Fitting a nanobody to ribosomal protein uL29

A lysine near the N terminus of the target sat amid the binding loops of this nanobody, with aspartates meeting its charge and aliphatic side chains lying against it. The target was the large ribosomal subunit protein uL29 from Cytophagales. All the structures and changes in binding described here were computed, and none was measured.

Target sequence: MKKYDYIKELSVAELQQQINETERELQRLKFSHGLAPIENPMQIRTLRRQVARLLTALTQKQKQS

Starting nanobody: QVQLQESGGGLVQAGGSLRLSCTTSGFPISENVMSWFRQAPGEEREFVGEIDFIIVLYRYADSVKGRFTISRDNAKNTFYLQMNSLKTEDTAVYYCARARDPDDSGYDESDYDPWGQGTQVTVSS

Predicted structure:
């Protein structure tokens, strides 16, 4: 089972918590990027994609309820 | 060389809390999946939880969800296991480990390298 399949199995509450954690890290990287931008651009894109995956899963879970 | 060092184990009363640390050297944790396992006497190592540092994805075994939380300090190459509401069945040696393949793990002992040496957690009633 890959990590992205695991996301689909999370509850609404678990998905919201993961979104909060990922957004917190994304904001931290954006702040750090303003200080040292070269090292973080790939990580910022990666976390934006992760937030999108989590939001899609959240929407799918809410349709099932 | 690549090394993991657990710390923070000890004796705690049931209902109490304890925080374990895993400090790494020889590789950046920010590019890895790092996991916690535990082993009670006479048992196989059991998955506890993990963090994929690349995508900031946390996973927990069902037996610890809501009680244990993983956190990190990338500047110190350290990640933590905060254990709350401890039960006597949480008594074990706790290990941190790095996943061999960050994209596919079966949670078997062979899926991880390296392993720390372990730290004892004992929960008394």
């Amino acid at each position: 089972m890959k990590k992205y399949d695991y996301i689909k199995e999370l509850s609404v509450a678990e998905l919201q918590q993961q979104i909060n954690e990922t957004e917190r890290e994304l904001q931290r990287l954006k702040f750090s990027h303003g200080l040292a931008p070269i090292e973080n651009p790939m990580q910022i894109r990666t976390l934006r994609r992760q937030v999108a995956r989590l939001l899609t899963a959240l929407t799918q879970k809410q349709k099932q309820s | 060389q690549v090394q993991l060092q657990e710390s923070g184990g000890g004796l705690v009363q049931a209902g109490g809390s304890l925080r374990l640390s895993c400090t790494t050297s020889g590789f950046p944790i920010s590019e890895n999946v790092m996991s916690w396992f535990r082993q009670a006497p006479g048992e196989e190592r059991e998955f506890v939880g993990e963090i994929d540092f690349i995508i900031v994805l946390y996973r927990y075994a069902d037996s610890v969800k809501g009680r244990f939380t993983i956190s990190r300090d990338n500047a110190k190459n350290t990640f933590y296991l905060q254990m709350n509401s401890l039960k006597t069945e949480d008594t074990a040696v706790y290990y941190c480990a790095r996943a061999r393949d960050p994209d596919d793990s079966g949670y078997d002992e062979s899926d991880y390298d390296p392993w720390g040496q372990g730290t004892q957690v004992t929960v008394s009633s």

Numbering runs sequentially along each chain, without an antibody scheme, making that lysine K3. In the starting model, the binder's CDR2 laid I55 through R59 across the target's helices, while CDR3 reached target K2 and K3. A script chose the edits, applying each set to the running best.

Trial 1 made G106D and D111Y in CDR3, where neither original residue had a steady partner on the target. The modelled interaction got stronger, and both edits were kept. D106 lay against target M1 and hydrogen bonded to its backbone, binder R59 also gained a bond to that backbone, and Y111 grazed target K2. Securing the target's N terminus probably helped, though neither edit was tested alone.

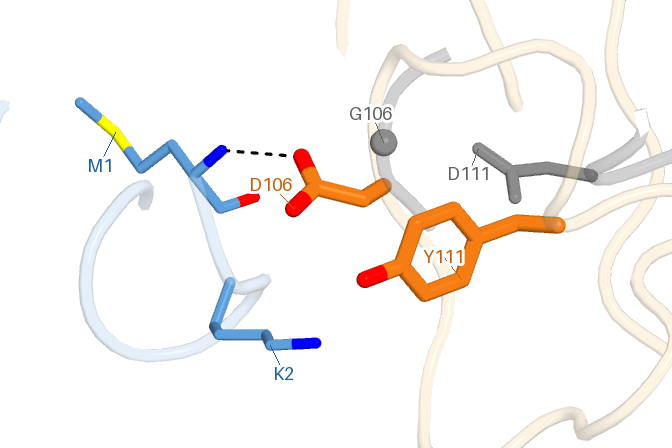
G106D and D111Y beside target M1 and K2, with old side chains gray, new ones orange and target residues blue. These views use one predicted model apiece and draw its polar contacts as dashes; a bond that most other predictions lack is treated as absent in the text.

Trial 2 tried I55L in CDR2, where the isoleucine rested on target Q50. The calculation strongly disfavored it, and no reliable binding pose emerged. Leucine is the same size but branches farther from the backbone, so shape seems to matter here beyond hydrophobicity.

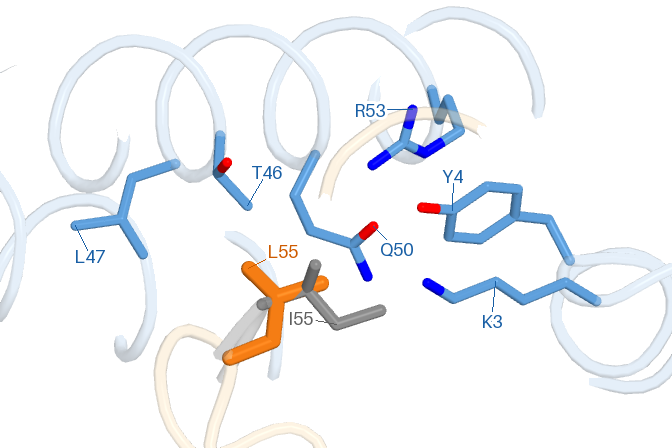
I55L near target K3, Y4, L47 and Q50.

Trial 3 introduced E109P at a CDR3 position with no lasting target contact. It scored about level with the running best and was not kept. The proline found no partner either, which probably explains the indifference.

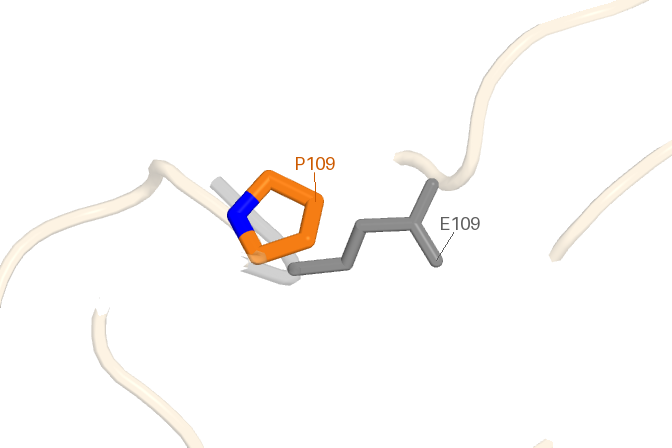
E109P, with no target residue close enough to draw.

In trial 4, L57W replaced the CDR2 leucine that nestled against target K3 and I7. This was predicted to impair binding severely, and the nanobody could not be placed with confidence. Tryptophan's broad, rigid ring may not fit where leucine did.

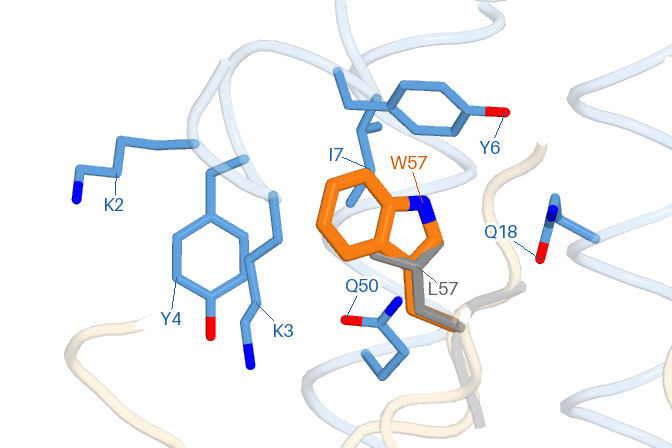
L57W laid onto the earlier pose, near target K3, I7 and Q18.

Trial 5 paired Y58F with another try of the remote E109P. The CDR2 tyrosine leaned on target E21 and hydrogen bonded through its backbone to target Q18. Predicted binding was essentially unchanged, and the running best stayed. F58 preserved both interactions, suggesting that the hydroxyl contributed little.

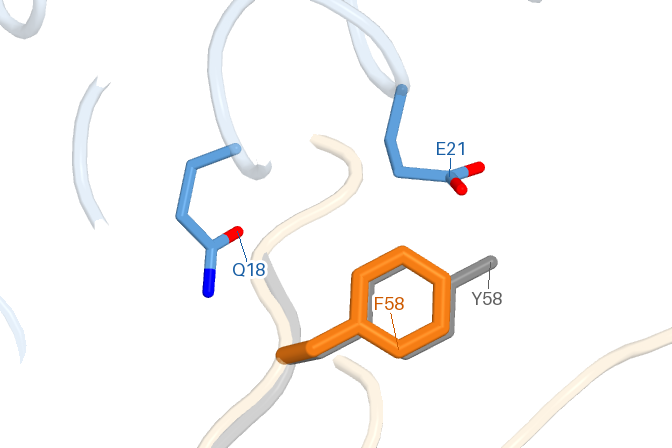
Y58F beside target Q18 and E21.

Trial 6 combined F53V, V56G and Y58F in CDR2. F53 had no steady partner and Y58 lay on target E21, while V56 touched target E21, T22, E25 and L47, its backbone bonding to T22. The variant scored far below the running best and had no dependable pose. Glycine would remove valine's packing and loosen the loop, but F53V could also be responsible.

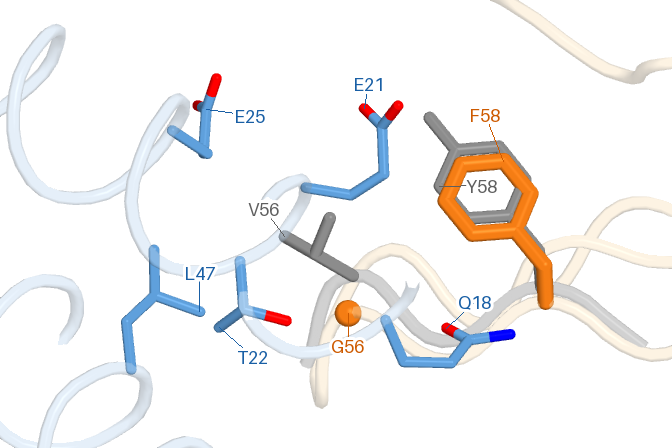
V56G and Y58F laid onto the earlier pose, near target E21, T22, E25 and L47.

Trial 7 brought together E31R in CDR1, Y58F in CDR2 and D103K in CDR3. E31 had no regular contact, Y58 met target Q18 and E21, and D103 only brushed target K3. The set was predicted to stabilize the complex and was carried forward. R31 formed a salt bridge with target E39, F58 kept the tyrosine's contacts, and K103 had no steady partner. Elsewhere, binder R72 paired with target E21, and the backbone of binder I54 bonded to target Q43. The added positive charge may suit these glutamates, although no single edit can take the credit.

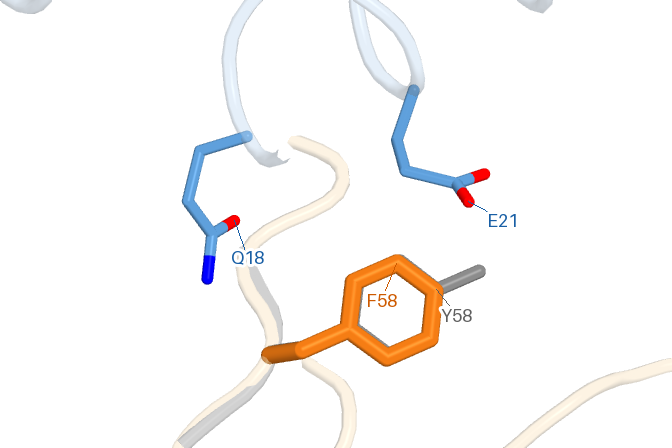
Y58F with target Q18 and E21.

Trial 8 made I54L, F58Y and Y111F. Binder I54 had its backbone bond to target Q43, F58 met target Q18 and E21, and Y111 skimmed target K2. The modelled interaction got much weaker. L54 and Y58 retained their predecessors' contacts, but F111 lost touch with K2 and the bridge from binder R72 to E21 disappeared. Such modest changes hardly explain so large a drop.

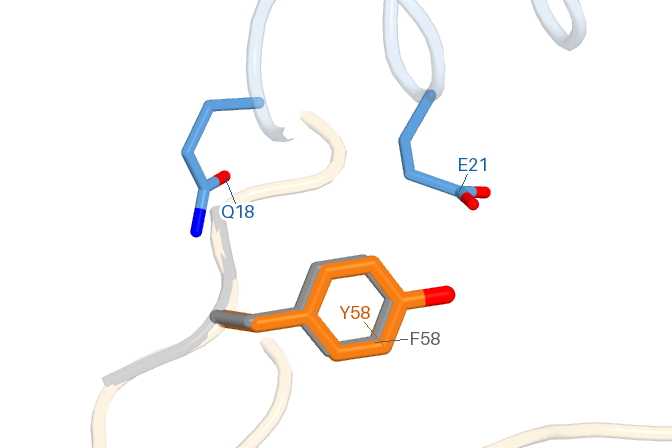
F58Y beside target Q18 and E21.

Trial 9 tested R59I. This CDR2 arginine bonded to the backbone of target M1 and lay along target K3 and Y6. The edit was predicted to destabilize the complex greatly. I59 kept only Y6, while binder D104 lost its bridge to target K2 and binder D106 its bond to M1. Arginine's long reach and polar tip apparently helped organize the grip on the N terminus.

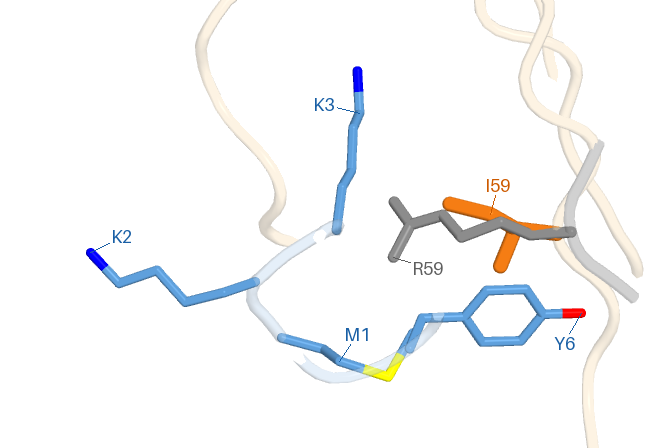
R59I among target M1, K2, K3 and Y6.

In trial 10, F53H and F58N changed one ring that grazed target Q43 and another that rested on target E21. The pair was heavily disfavored by the calculation, leaving the pose uncertain. More polar side chains may have cost packing at the interface or within CDR2.

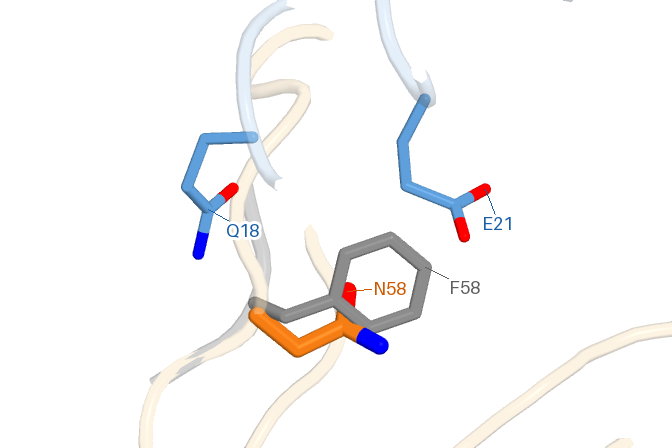
F58N laid onto the earlier pose, beside target Q18 and E21.

Trial 11 applied F58R alone, at the residue that met target Q18 and E21. It scored below the running best. R58 formed a salt bridge with E21, but the packing there and the backbone bond to Q18 were gone, as was the bond from binder V56 to target T22. The new charge pair seemingly could not repay the loss of close fit.

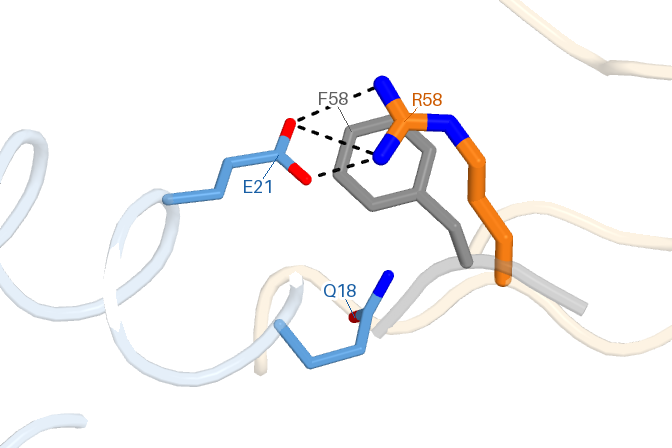
F58R next to target Q18 and E21.

Trial 12 made S105F in CDR3, where the serine lightly touched target K3. The modelled interaction weakened. F105 pressed against target M1 and K3 and made a backbone bond with M1, but binder R59 lost its hold on both, and binder D104 lost target K2. The ring probably displaced interactions worth more than its own.

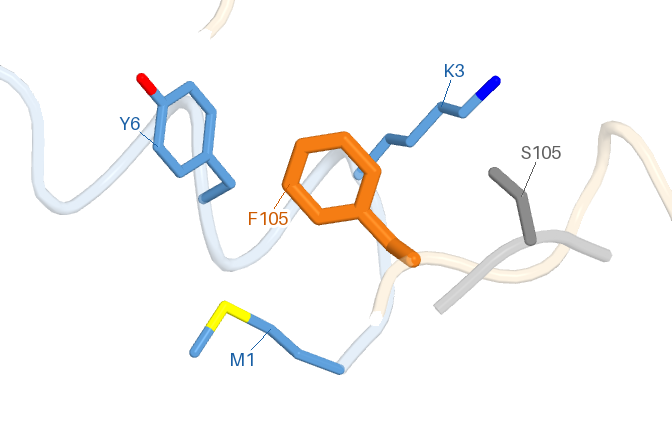
S105F near target M1, K3 and Y6.

Trial 13 returned to the isoleucine on target Q50 with I55P. A large loss of binding was predicted, with no trustworthy pose. Proline restricts the backbone and lacks isoleucine's reach, again suggesting that this position depends on a particular shape.

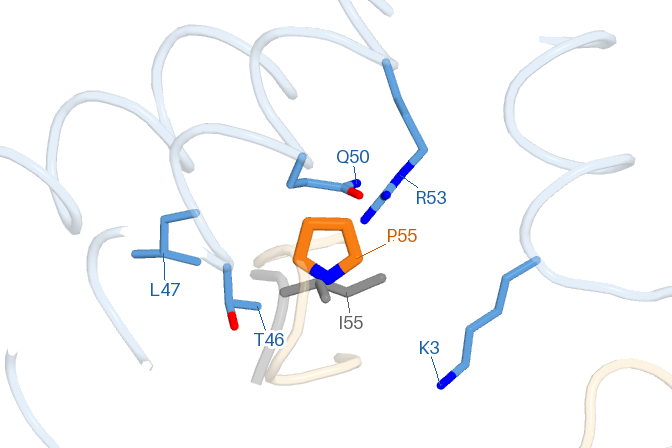
I55P laid onto the earlier pose, near target T46, L47 and Q50.

Trial 14 combined R31H, L57W and F58N. The old residues respectively bridged to target E39, touched target K3 and I7, and met target Q18 and E21. The variant fell far below the running best, and its placement was unresolved. L57W had been damaging alone and might have sufficed, though the other edits could have contributed.

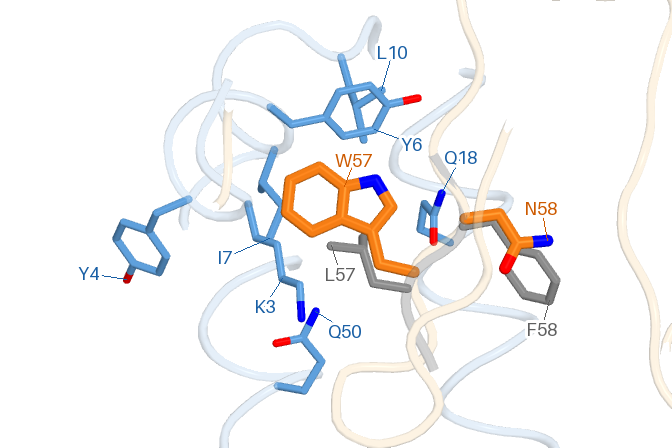
L57W and F58N laid onto the earlier pose, near target K3, I7 and Q18.

Trial 15 altered CDR2 with I54W, V56K and R59Y. I54 bonded to target Q43, V56 sat among target E21, T22, E25 and L47, and R59 held target M1, K3 and Y6. The calculation strongly disfavored the set and gave no convincing pose. Despite the nearby glutamates, lysine may fit valine's niche poorly, but the effects cannot be separated.

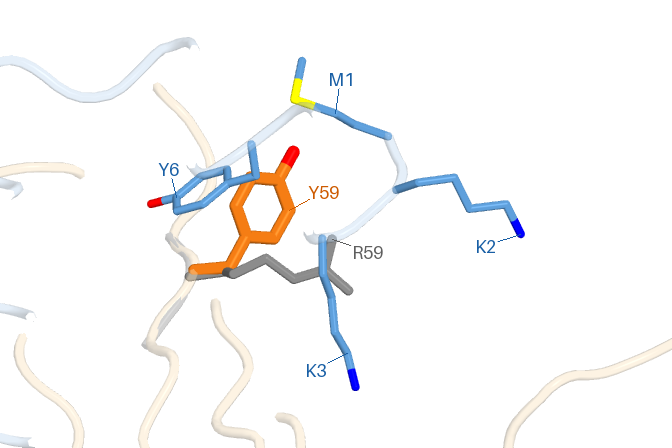
R59Y laid onto the earlier pose, among target M1, K2, K3 and Y6.

Trial 16 made I54Q and S105Q, where the isoleucine's backbone bonded to target Q43 and the serine brushed target K3. These edits were predicted to impair binding sharply. Q54 lost that bond and merely skimmed target T46 and L47, while Q105 settled on target M1 and K2. As with S105F, binder R59 let go of M1 and K3, hinting that larger residues at 105 compete with it.

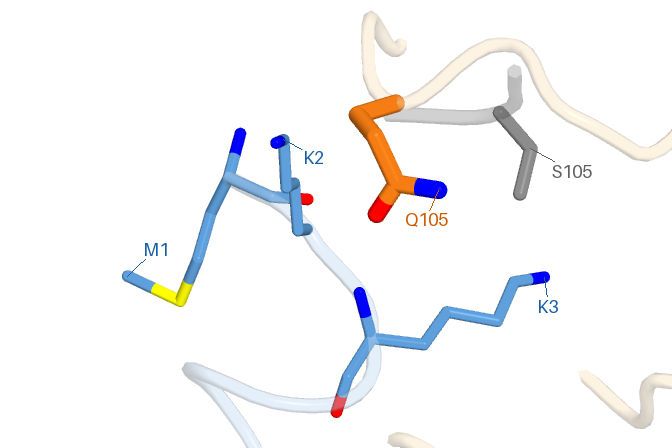
S105Q beside target M1, K2 and K3.

Trial 17 joined I54L, L57W and D106I. I54 had bonded to target Q43, L57 had touched target K3 and I7, and D106 had held target M1. The modelled interaction became far weaker, without a credible pose. Besides the suspected crowding by tryptophan, an isoleucine side chain cannot reproduce aspartate's hydrogen bond.

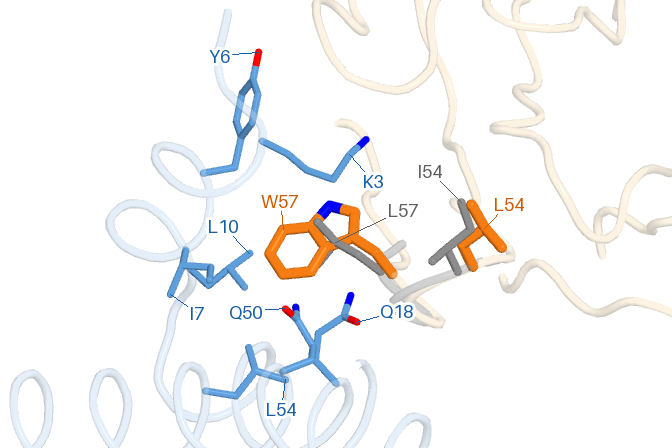
L57W and I54L near target K3, I7, Q18 and Q50.

Trial 18 tried I54V, F58L and Y111H, at residues touching target Q43, target Q18 and E21, and, faintly, target K2. The result scored far below the running best. V54 and L58 kept their backbone bonds, but H111 had no steady partner, binder V56 lost its bond to target T22, and binder R59 lost target M1 and K3. Small changes in shape may have spread along the loop.

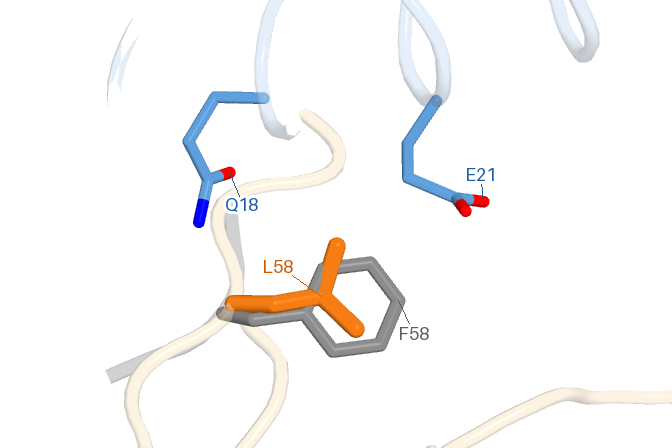
F58L beside target Q18 and E21.

Trial 19 made Y107I in CDR3, where the tyrosine lay against target M1. The edit was predicted to improve binding and was kept. I107 only grazed M1, and packing was lost from binder D52 and R59 to target K3 and from binder K65 to target Y6. The contacts do not explain this gain.

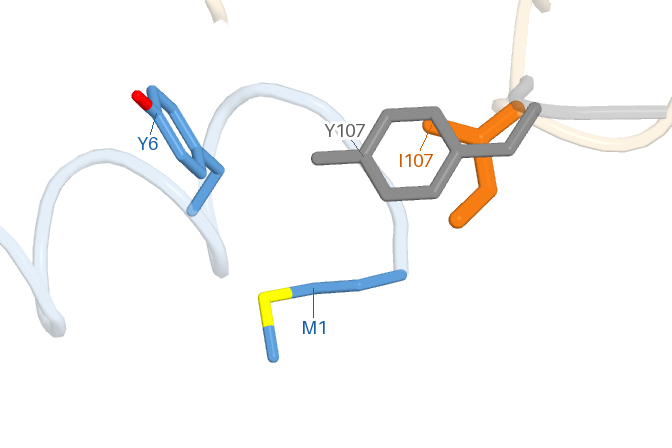
Y107I near target M1 and Y6.

That design was the overall best, carrying E31R, Y58F, D103K, G106D, Y107I and D111Y. It scored far above the start, although confidence in its predicted interface was only moderate.

Final nanobody: QVQLQESGGGLVQAGGSLRLSCTTSGFPISRNVMSWFRQAPGEEREFVGEIDFIIVLFRYADSVKGRFTISRDNAKNTFYLQMNSLKTEDTAVYYCARARDPKDSDIDESYYDPWGQGTQVTVSS

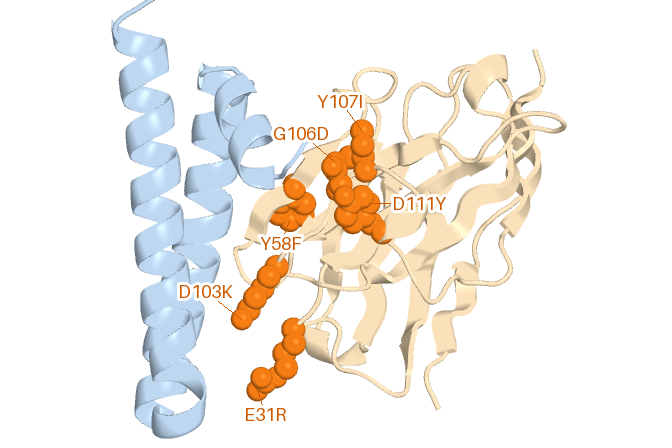
The final complex, with the target pale blue, the binder pale orange and side chains that differ from the start as orange spheres.

The predictions favor a closely fitted, mostly hydrophobic CDR2 against this target's helices. That means isoleucine at 55 against target Y4 and Q50, valine at 56 among target E21, T22, E25 and L47, leucine at 57 against target K3, I7 and Q18, and phenylalanine or tyrosine at 58 on E21. The backbones of binder residues 54 and 58 bond to target Q43 and Q18. The case for keeping I54 and V56 is less direct, since they were only changed alongside other residues.

Around that core, the predictions favor polar partners for the target's N terminus: binder D52 for K3, binder D104, D106 and Y111 for K2, and binder R59 and D106 for the backbone of M1. Framework K65 and R72 add salt bridges to target E14 and E25. In the binder, the calculations argue against reshaping 55, enlarging 57, giving up the ring at 58, shortening the arginine at 59 or adding bulk at 105, even when the replacement offers a new contact of its own.